Side-chain changes in an antibody Fv against a Bacillales DUF4288 protein

The target was a DUF4288 domain-containing protein from Bacillales. Its site combined a helix, neighboring strands rich in aromatic residues, and loops that included the C-terminal tail.

Target sequence: MRWEEVREQFPNEWIVCEALKSRSEEGYWLVDEVAVIDRFDDSAVAMKRYYELHREQPYREYGFFHTSREKLELREKWAGVRGPR

Starting Fv: VH: QVELVQSGAEVKKPGESLKISCKGSGYSITDDIIGWVRQAPGKGLEWMGIIFPEGGDTRYSPSFQGQVTISADKSISTAYLQWSSLKASDTAMYYCARTPMYRGPGAFNYWGQGTLVTVSS VL: DIALTQPASVSGSPGQSITISCTGTSSDVIDYDDISWYQQHPGKAPKLMIYEVSKRPSGVSNRFSGSKSGNTASLTISGLQAEDEADYYCSSLGLPGVGWVFGGGTKLTVL

In silico complex, binder last:
């Protein structure tokens, strides 16, 4: 789903997702499409679910985001931290 | 550049209130989980709790539940740690730190410079 | 009720290798790939040195390495330098609730 479609269908929720269509530009990770895995009202429950997925499959591009966020234009990991590929 | 900039040192008396700040510079803190860590003089690091500035949700260590309030104002990219009534045992260095909500190692990869809080009569 | 135990101090000579241990009170803490290590010089904020057991952040020397075996994580510093003299903390994401745990810290002295 495009992120804008996710926001329309699931307003004001925490989304645990996998990036399906994304790119890196000038220190930003731009995510256009996601697979929705789970939805929660509570950020800590979403975070717990995210870490469960990340532990099992650390190379997959999981994240958790609130649908109040208009776009997934995310700072890449800062200098000094590398994520899985 | 990404920085977490904390408010200056505080000298307070027991029973006084206090609110200290942690400002994200060069980015919005809504991209992150912001944690607060206490370090008493000559002691180790203690995790106090976290806030998700995007949603406003908080989580506290059992040792600090009901002892402090963590909050944020995402419009100014700032998180807060607050006491309603300080005790002498609250004398410590307080750090804010961030961890990401994506590609996240479960580690605090950036830290503020710290805010020294001294509570004495 | 997760705790991480570190030795209070370790020492080594310049050019040697040393290892700092971090032992969990439950194997569930150490079975997770979320162990991190922090260096703290006096009067300074902690700095992330190792994350996810063995990964180095960009800008951290390859003299710093991490591993785990059973219920114990280890930070190894090779080619010791005077600047490595600091306090070192391990940390883990505690479960089942969302939270972090820090070890008690280890003072490294370079003699």
């Amino acid at each position: 789903m495009r992120w804008e479609e996710v926001r329309e269908q699931f307003p004001n929720e925490w989304i645990v997702c996998e990036a399906l269509k994304s790119r890196s530009e000038e220190g930003y990770w731009l995510v256009d499409e996601v697979a929705v895995i789970d939805r929660f009202d509570d950020s800590a429950v979403a975070m717990k679910r995210y870490y469960e997925l990340h532990r099992e499959q650390p190379y997959r591009e999981y994240g958790f985001f609130h649908t109040s966020r208009e776009k997934l234009e995310l700072r890449e990991k800062w200098a000094g931290v590398r994520g899985p590929r | 550049q990404v920085e977490l900039v904390q408010s200056g040192a505080e000298v307070k008396k027991p029973g006084e209130s206090l609110k200290i700040s942690c400002k994200g510079s060069g980015y919005s803190i809504t991209d992150d989980i912001i944690g607060w860590v206490r370090q008493a003089p000559g002691k180790g690091l203690e995790w106090m709790g976290i806030i998700f500035p995007e949603g406003g949700d908080t989580r506290y260590s059992p040792s600090f539940q009901g002892q402090v309030t963590i909050s944020a104002d995402k419009s100014i990219s700032t998180a807060y740690l607050q006491w309603s009534s300080l005790k002498a045992s609250d004398t410590a260095m307080y750090y804010c730190a961030r961890t990401p909500m994506y590609r996240g190692p479960g580690a605090f990869n950036y830290w503020g410079q710290g805010t020294l809080v001294t509570v004495s009569s | 009720d997760i705790a991480l135990t570190q030795p209070a101090s370790v020492s080594g000579s310049p050019g040697q290798s040393i290892t700092i241990s971090c032992t969990g009170t439950s194997s569930d803490v150490i079975d997770y790939d979320d162990i991190s290590w922090y260096q703290q010089h006096p009067g300074k904020a902690p700095k992330l040195m190792i994350y996810e057991v063995s990964k180095r952040p960009s800008g951290v020397s390859n003299r710093f390495s991490g591993s785990k075996s059973g219920n114990t994580a280890s930070l190894t510093i090779s080619g010791l330098q005077a600047e490595d003299e600091a306090d070192y903390y391990c940390s883990s994401l505690g479960l089942p609730g969302v939270g972090w745990v820090f070890g008690g810290g280890t003072k490294l002295t370079v003699l």

Every structure and every effect on binding described here came from computation, not from an experiment. Antibody residues are marked HC (heavy chain) or LC (light chain), and unmarked residues belong to the target. Numbering is sequential along each chain. Each variant was compared with the parent, meaning the best design up to that point.

1. LC Asp34→Tyr, in CDR-L1, was predicted to bind much more tightly. The aspartate had formed a salt bridge with Arg55 on the target helix. Tyrosine lay against Tyr51, His54 and Arg55 and hydrogen-bonded to the backbones of Tyr51 and Arg55, while LC Asp33 took over the salt bridge. The gain probably came from covering more helix without giving up the charge pairing. This variant became the parent.

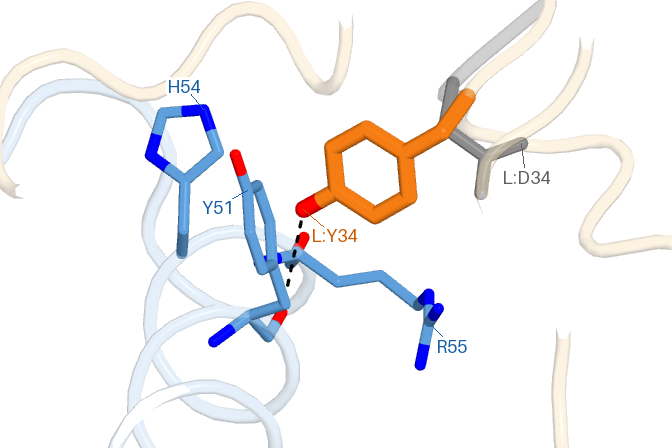
LC Asp34→Tyr, with the old side chain in gray, the new one in orange, and target Tyr51, His54 and Arg55 in blue. Throughout, dashed lines are the polar contacts of just the one model drawn; the text goes by what most predictions agree on, which may be fewer bonds.

2. HC Phe52→Arg, in CDR-H2, was a far poorer predicted binder. The phenyl ring had rested against Trp14, Ser43, Met47 and Phe64. Arginine added a hydrogen bond to Ser43 but lost Met47, and HC Arg59 came away from Ala44. A charged group was probably costly to bury in this largely nonpolar patch.

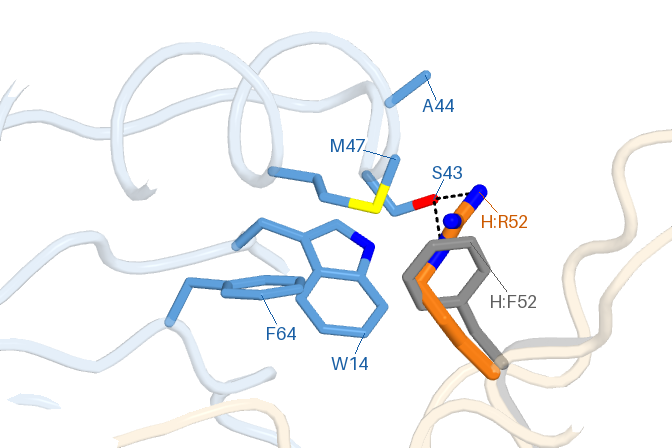
HC Phe52→Arg with target Trp14, Ser43, Ala44, Met47 and Phe64.

3. HC Phe52→Asn was predicted to impair binding. Asparagine kept Trp14 and hydrogen-bonded to Ser43, but reached neither Met47 nor Phe64, and LC Trp100 also lost Met47. As with arginine, a new polar bond apparently could not replace the ring's hydrophobic surface.

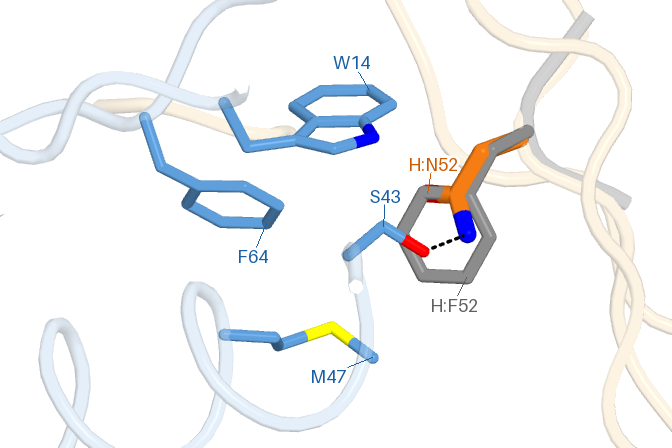
HC Phe52→Asn with target Trp14, Ser43, Met47 and Phe64.

4. LC Glu52→Ala, in CDR-L2, was predicted to destabilize the complex. Glutamate had hydrogen-bonded to His54, whereas alanine made no lasting contact. His54 also lost its bond to the HC Gly104 backbone, and its packing with LC Tyr34 gave way to a hydrogen bond. The glutamate may have helped hold the histidine in position.

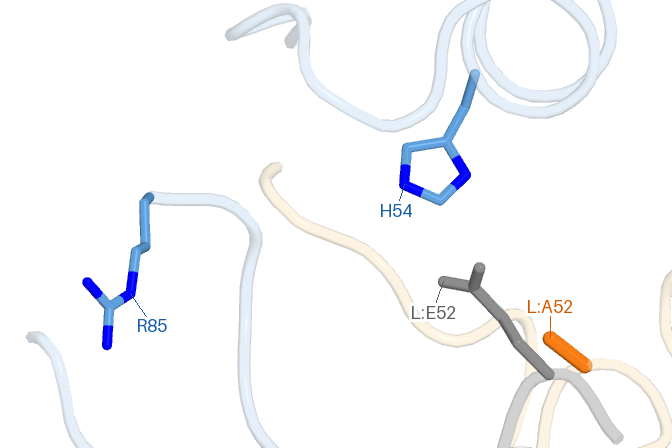
LC Glu52→Ala with target His54 and Arg85.

5. HC Gly26→Arg, in CDR-H1, left predicted binding about the same. Glycine had only grazed Tyr28, and arginine merely brushed Arg75. This peripheral position seemed to have room for a long side chain but little for it to hold.

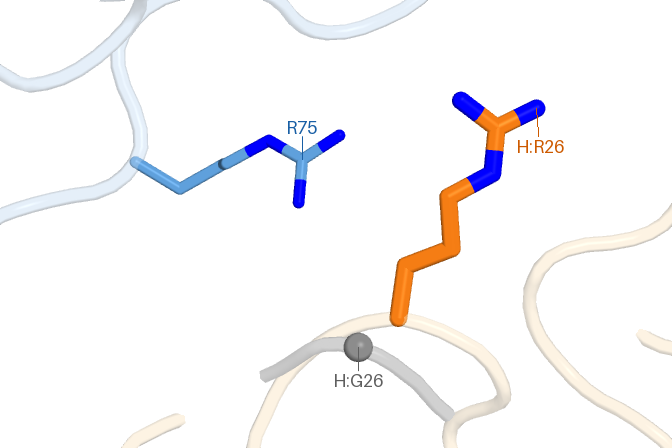
HC Gly26→Arg near target Arg75.

6. With LC Trp100→His, in CDR-L3, the Fv was predicted to bind much more weakly. Tryptophan had leaned on Met47, while histidine found no stable partner, and HC Ile33 lost its contact with Phe64. The smaller, more polar ring probably left the hydrophobic area around the methionine poorly filled.

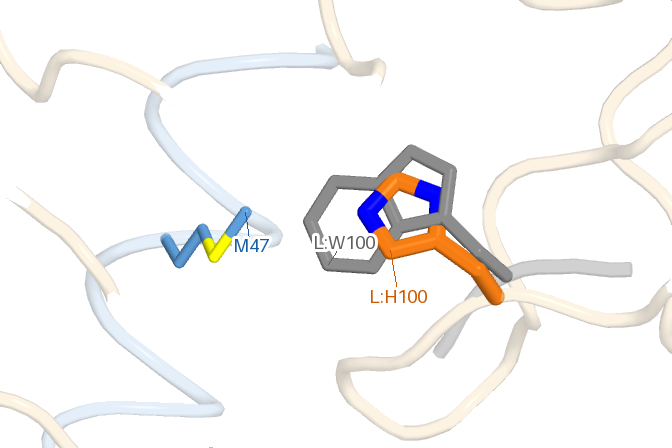
LC Trp100→His near target Met47.

7. HC Met101→Ile, in CDR-H3, gave a poorer predicted binder. Isoleucine preserved the packing and main-chain hydrogen bond with Phe64, but touched Phe65 in place of Trp14. The HC Gly104 bond to His54 also disappeared. Methionine's longer, unbranched chain seemed better able to span Trp14 and Phe64.

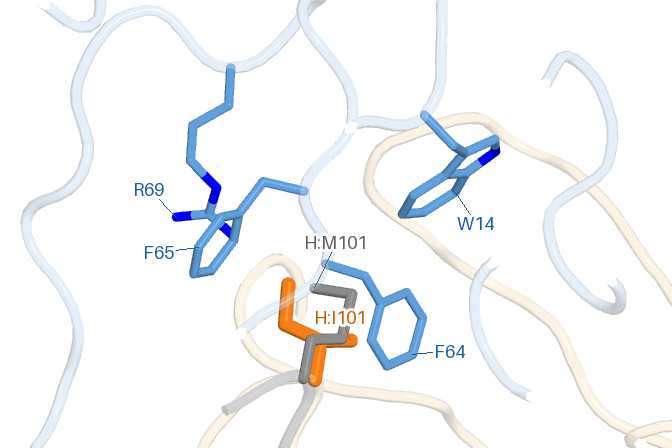
HC Met101→Ile with target Trp14, Phe64, Phe65 and Arg69.

8. HC Arg98→Gln, at the base of CDR-H3, made no appreciable difference to predicted binding. Arginine had lain against Trp78, and glutamine settled against Lys77 instead, while HC Glu54 gained a salt bridge with Arg69. The positive charge appeared dispensable here, and the parent was retained.

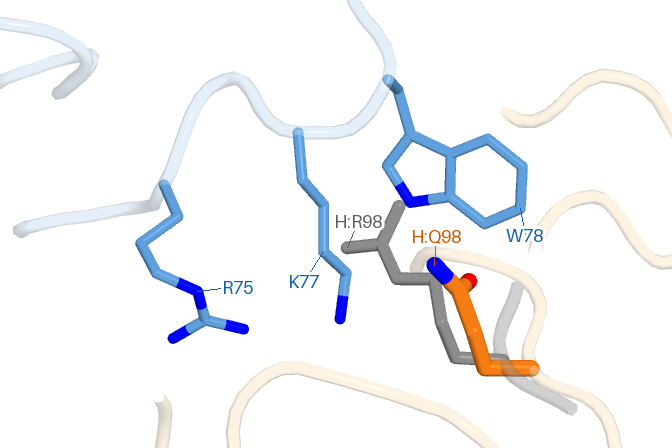
HC Arg98→Gln with target Arg75, Lys77 and Trp78.

9. HC Gly106→Ala, in CDR-H3, was predicted to bind more weakly. Glycine's backbone hydrogen bond to Tyr51 was replaced by simple packing. Along the same loop, HC Tyr102 lost its bond to Arg75 and HC Arg103 its bond to Tyr50, suggesting that even a methyl group disturbed how the loop sat.

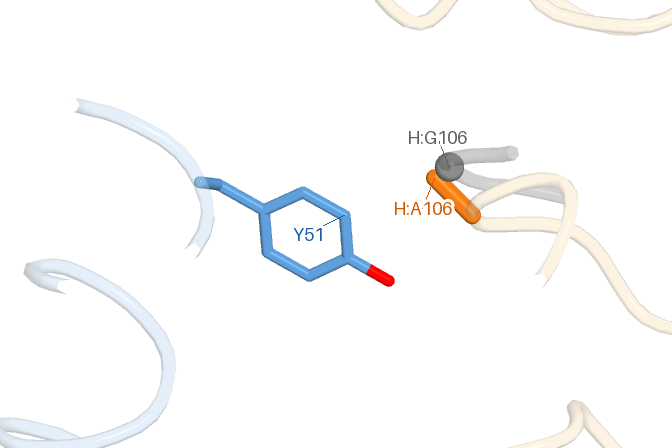
HC Gly106→Ala beside target Tyr51.

10. HC Gly106→Tyr was predicted to destabilize the complex severely. The backbone bond to Tyr51 was again lost, the new ring met Met47, and the antibody shifted on the target. Both HC Ile33 and HC Phe52 parted from Phe64. Together with the alanine result, this pointed to a tight space where larger side chains cost more.

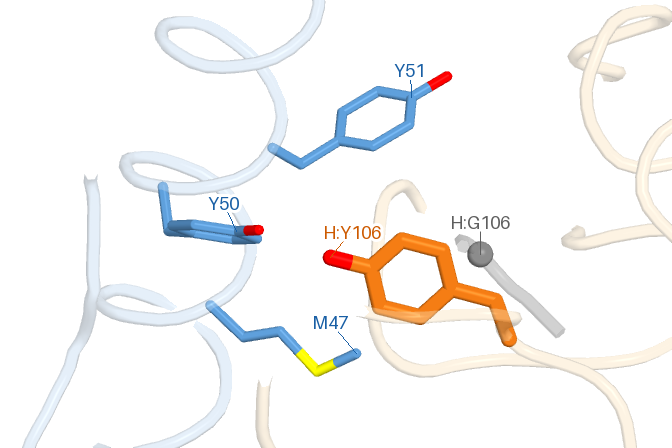
HC Gly106→Tyr with target Met47, Tyr50 and Tyr51.

11. LC Lys55→Phe, in CDR-L2, was predicted to improve binding. Lysine had made no persistent contact and phenylalanine only skimmed Tyr59, while HC Glu54 lost a bond to the Arg69 backbone, so the contacts did not explain the gain. Removing a positive charge near an arginine-rich surface may have helped. The change was carried forward.

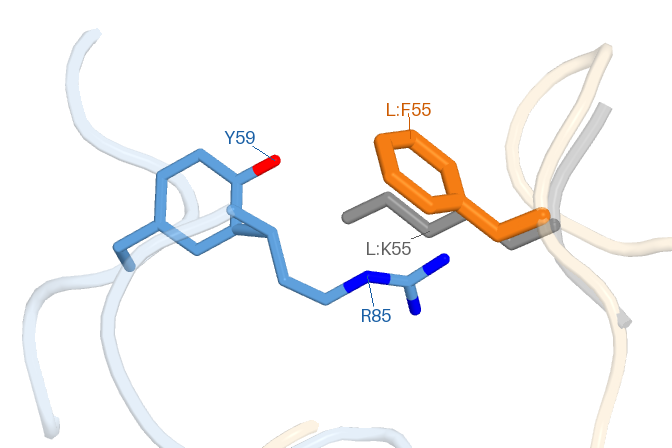
LC Lys55→Phe with target Tyr59 and Arg85.

12. HC Pro105→Gly, in CDR-H3, produced a better predicted binder. Proline had not engaged the target consistently, and glycine came only lightly against Tyr51 and His54. Direct contacts offered little explanation, though freeing the backbone from the proline ring may have let the loop settle more comfortably. This variant became the parent.

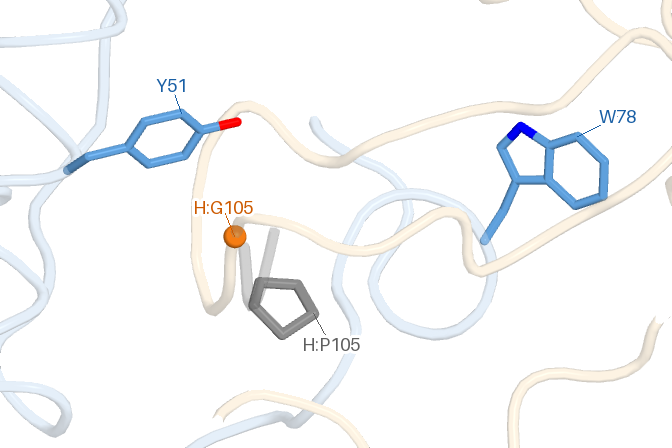
HC Pro105→Gly with target Tyr51 and Trp78.

13. HC Tyr27→Phe, in CDR-H1, was predicted to bind about as tightly as the parent. Tyrosine had rested on Trp78, and phenylalanine rested on Arg75. The hydroxyl seemed unimportant, with either ring finding a surface near the target's tail, and the change was not kept.

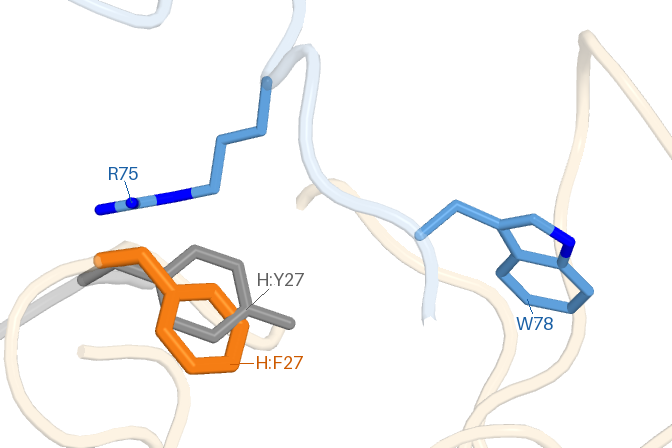
HC Tyr27→Phe with target Arg75 and Trp78.

14. LC Glu52→Ile was predicted to impair binding. In this parent, glutamate both hydrogen-bonded to His54 and packed against it, whereas isoleucine scarcely reached it. New hydrogen bonds from HC Gly104, HC Gly106 and LC Tyr34 to the helix did not make up the difference. As with alanine, the likely cost was removing the histidine's acidic partner.

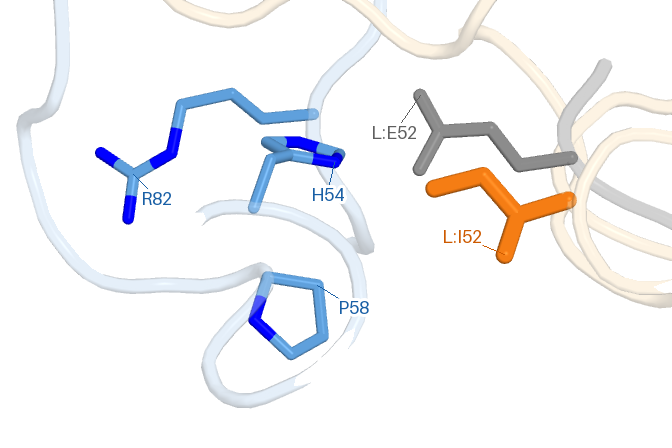
LC Glu52→Ile with target His54, Pro58 and Arg82.

15. HC Arg103→Pro, in CDR-H3, was a much poorer predicted binder. Arginine had lain against Trp29, formed salt bridges with Glu61 and Glu76, and used its backbone to bond with Tyr50 and Val81. Proline only packed against Tyr50. Having neither a charge nor a backbone NH, it probably undermined side-chain and main-chain recognition together.

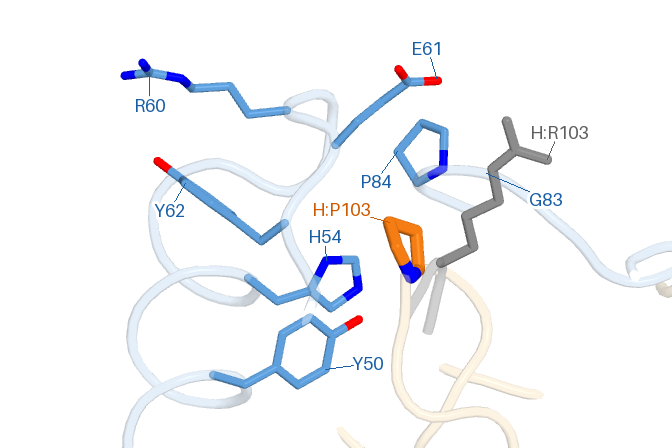
HC Arg103→Pro with target residues including Tyr50, His54, Glu61 and Tyr62.

16. HC Met101→Gly was predicted to weaken binding greatly. Packing against Trp14 and Phe64 dwindled to a glancing touch on Phe64, and the main-chain hydrogen bond vanished. Isoleucine had kept that bond and carried a smaller penalty, so a hydrophobic side chain here probably both filled space and steadied the backbone.

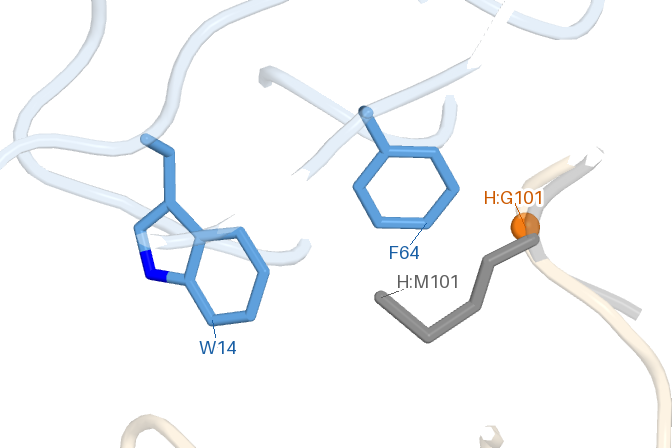
HC Met101→Gly with target Trp14 and Phe64.

17. HC Arg59→Gly, in CDR-H2, had essentially no effect on predicted binding. A salt bridge with Asp42 and contact with Ala44 were lost, while HC Tyr110 gained packing against Lys77. The ion pair may have been worth little, as is common where water competes for the charges. The parent stayed as it was.

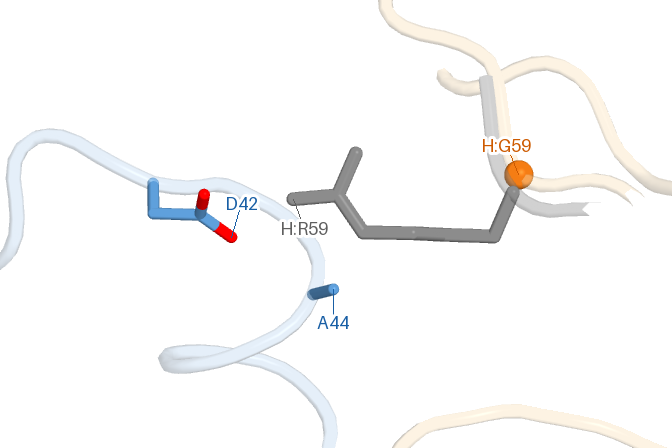
HC Arg59→Gly with target Asp42 and Ala44.

18. With HC Tyr102→Phe, in CDR-H3, the antibody was predicted to bind more weakly. The ring still sat among Trp29, Phe65 and Leu74, but contact with Ala79 and the hydrogen bond to the Arg75 backbone were gone. HC Tyr110 also lost its bond to the Lys77 backbone. This hydroxyl apparently helped secure the start of the target's tail.

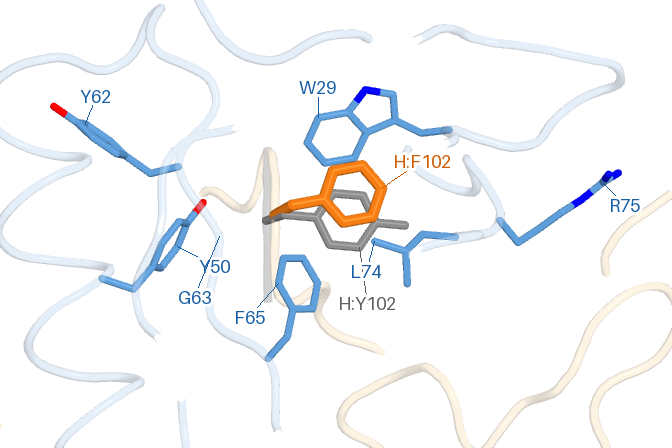
HC Tyr102→Phe with target residues including Trp29, Phe65, Leu74 and Arg75.

The best design overall was variant 12, carrying LC Asp34→Tyr/LC Lys55→Phe/HC Pro105→Gly. It was predicted to bind far more tightly than the starting Fv, and its interface was modelled with confidence.

Final Fv: VH: QVELVQSGAEVKKPGESLKISCKGSGYSITDDIIGWVRQAPGKGLEWMGIIFPEGGDTRYSPSFQGQVTISADKSISTAYLQWSSLKASDTAMYYCARTPMYRGGGAFNYWGQGTLVTVSS VL: DIALTQPASVSGSPGQSITISCTGTSSDVIDYDYISWYQQHPGKAPKLMIYEVSFRPSGVSNRFSGSKSGNTASLTISGLQAEDEADYYCSSLGLPGVGWVFGGGTKLTVL

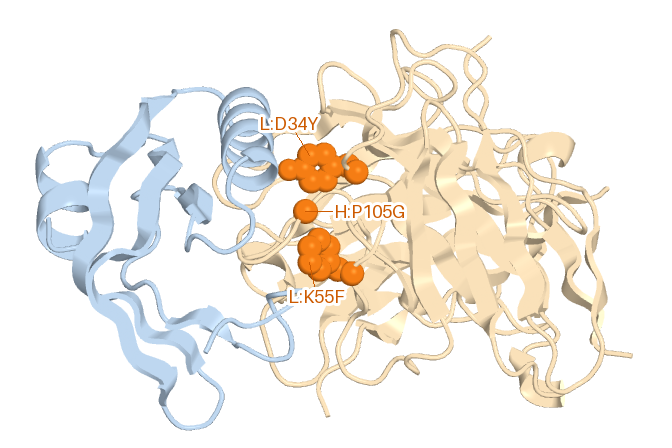
The whole final complex, with the target in pale blue, the antibody in pale orange, and side chains that differ from the start as orange spheres.

For this target, the predictions favored a CDR-H3 that matched the strands and nearby loops closely. That meant a long, flexible hydrophobic residue at HC 101 for Trp14 and Phe64, tyrosine with its hydroxyl at HC 102, and arginine at HC 103 facing Glu61 and Glu76. Glycine was preferred at HC 105 and HC 106.

Along the helix, they favored large aromatics near Met47, namely HC Phe52 and LC Trp100, although the tryptophan's direct contact did not persist in the final model. Farther along, they favored LC Tyr34 across Tyr51, His54 and Arg55, with a neighboring acid for Arg55 and LC Glu52 for His54. Phenylalanine was preferred to lysine at LC 55, for uncertain reasons.

HC 26, HC 27, HC 59 and HC 98 each tolerated the one replacement tried. The predictions argued against polar or charged residues in the patch around Met47, nonpolar ones at LC 52, shorter ones at HC 101, proline at HC 103 or HC 105, and added bulk at HC 106.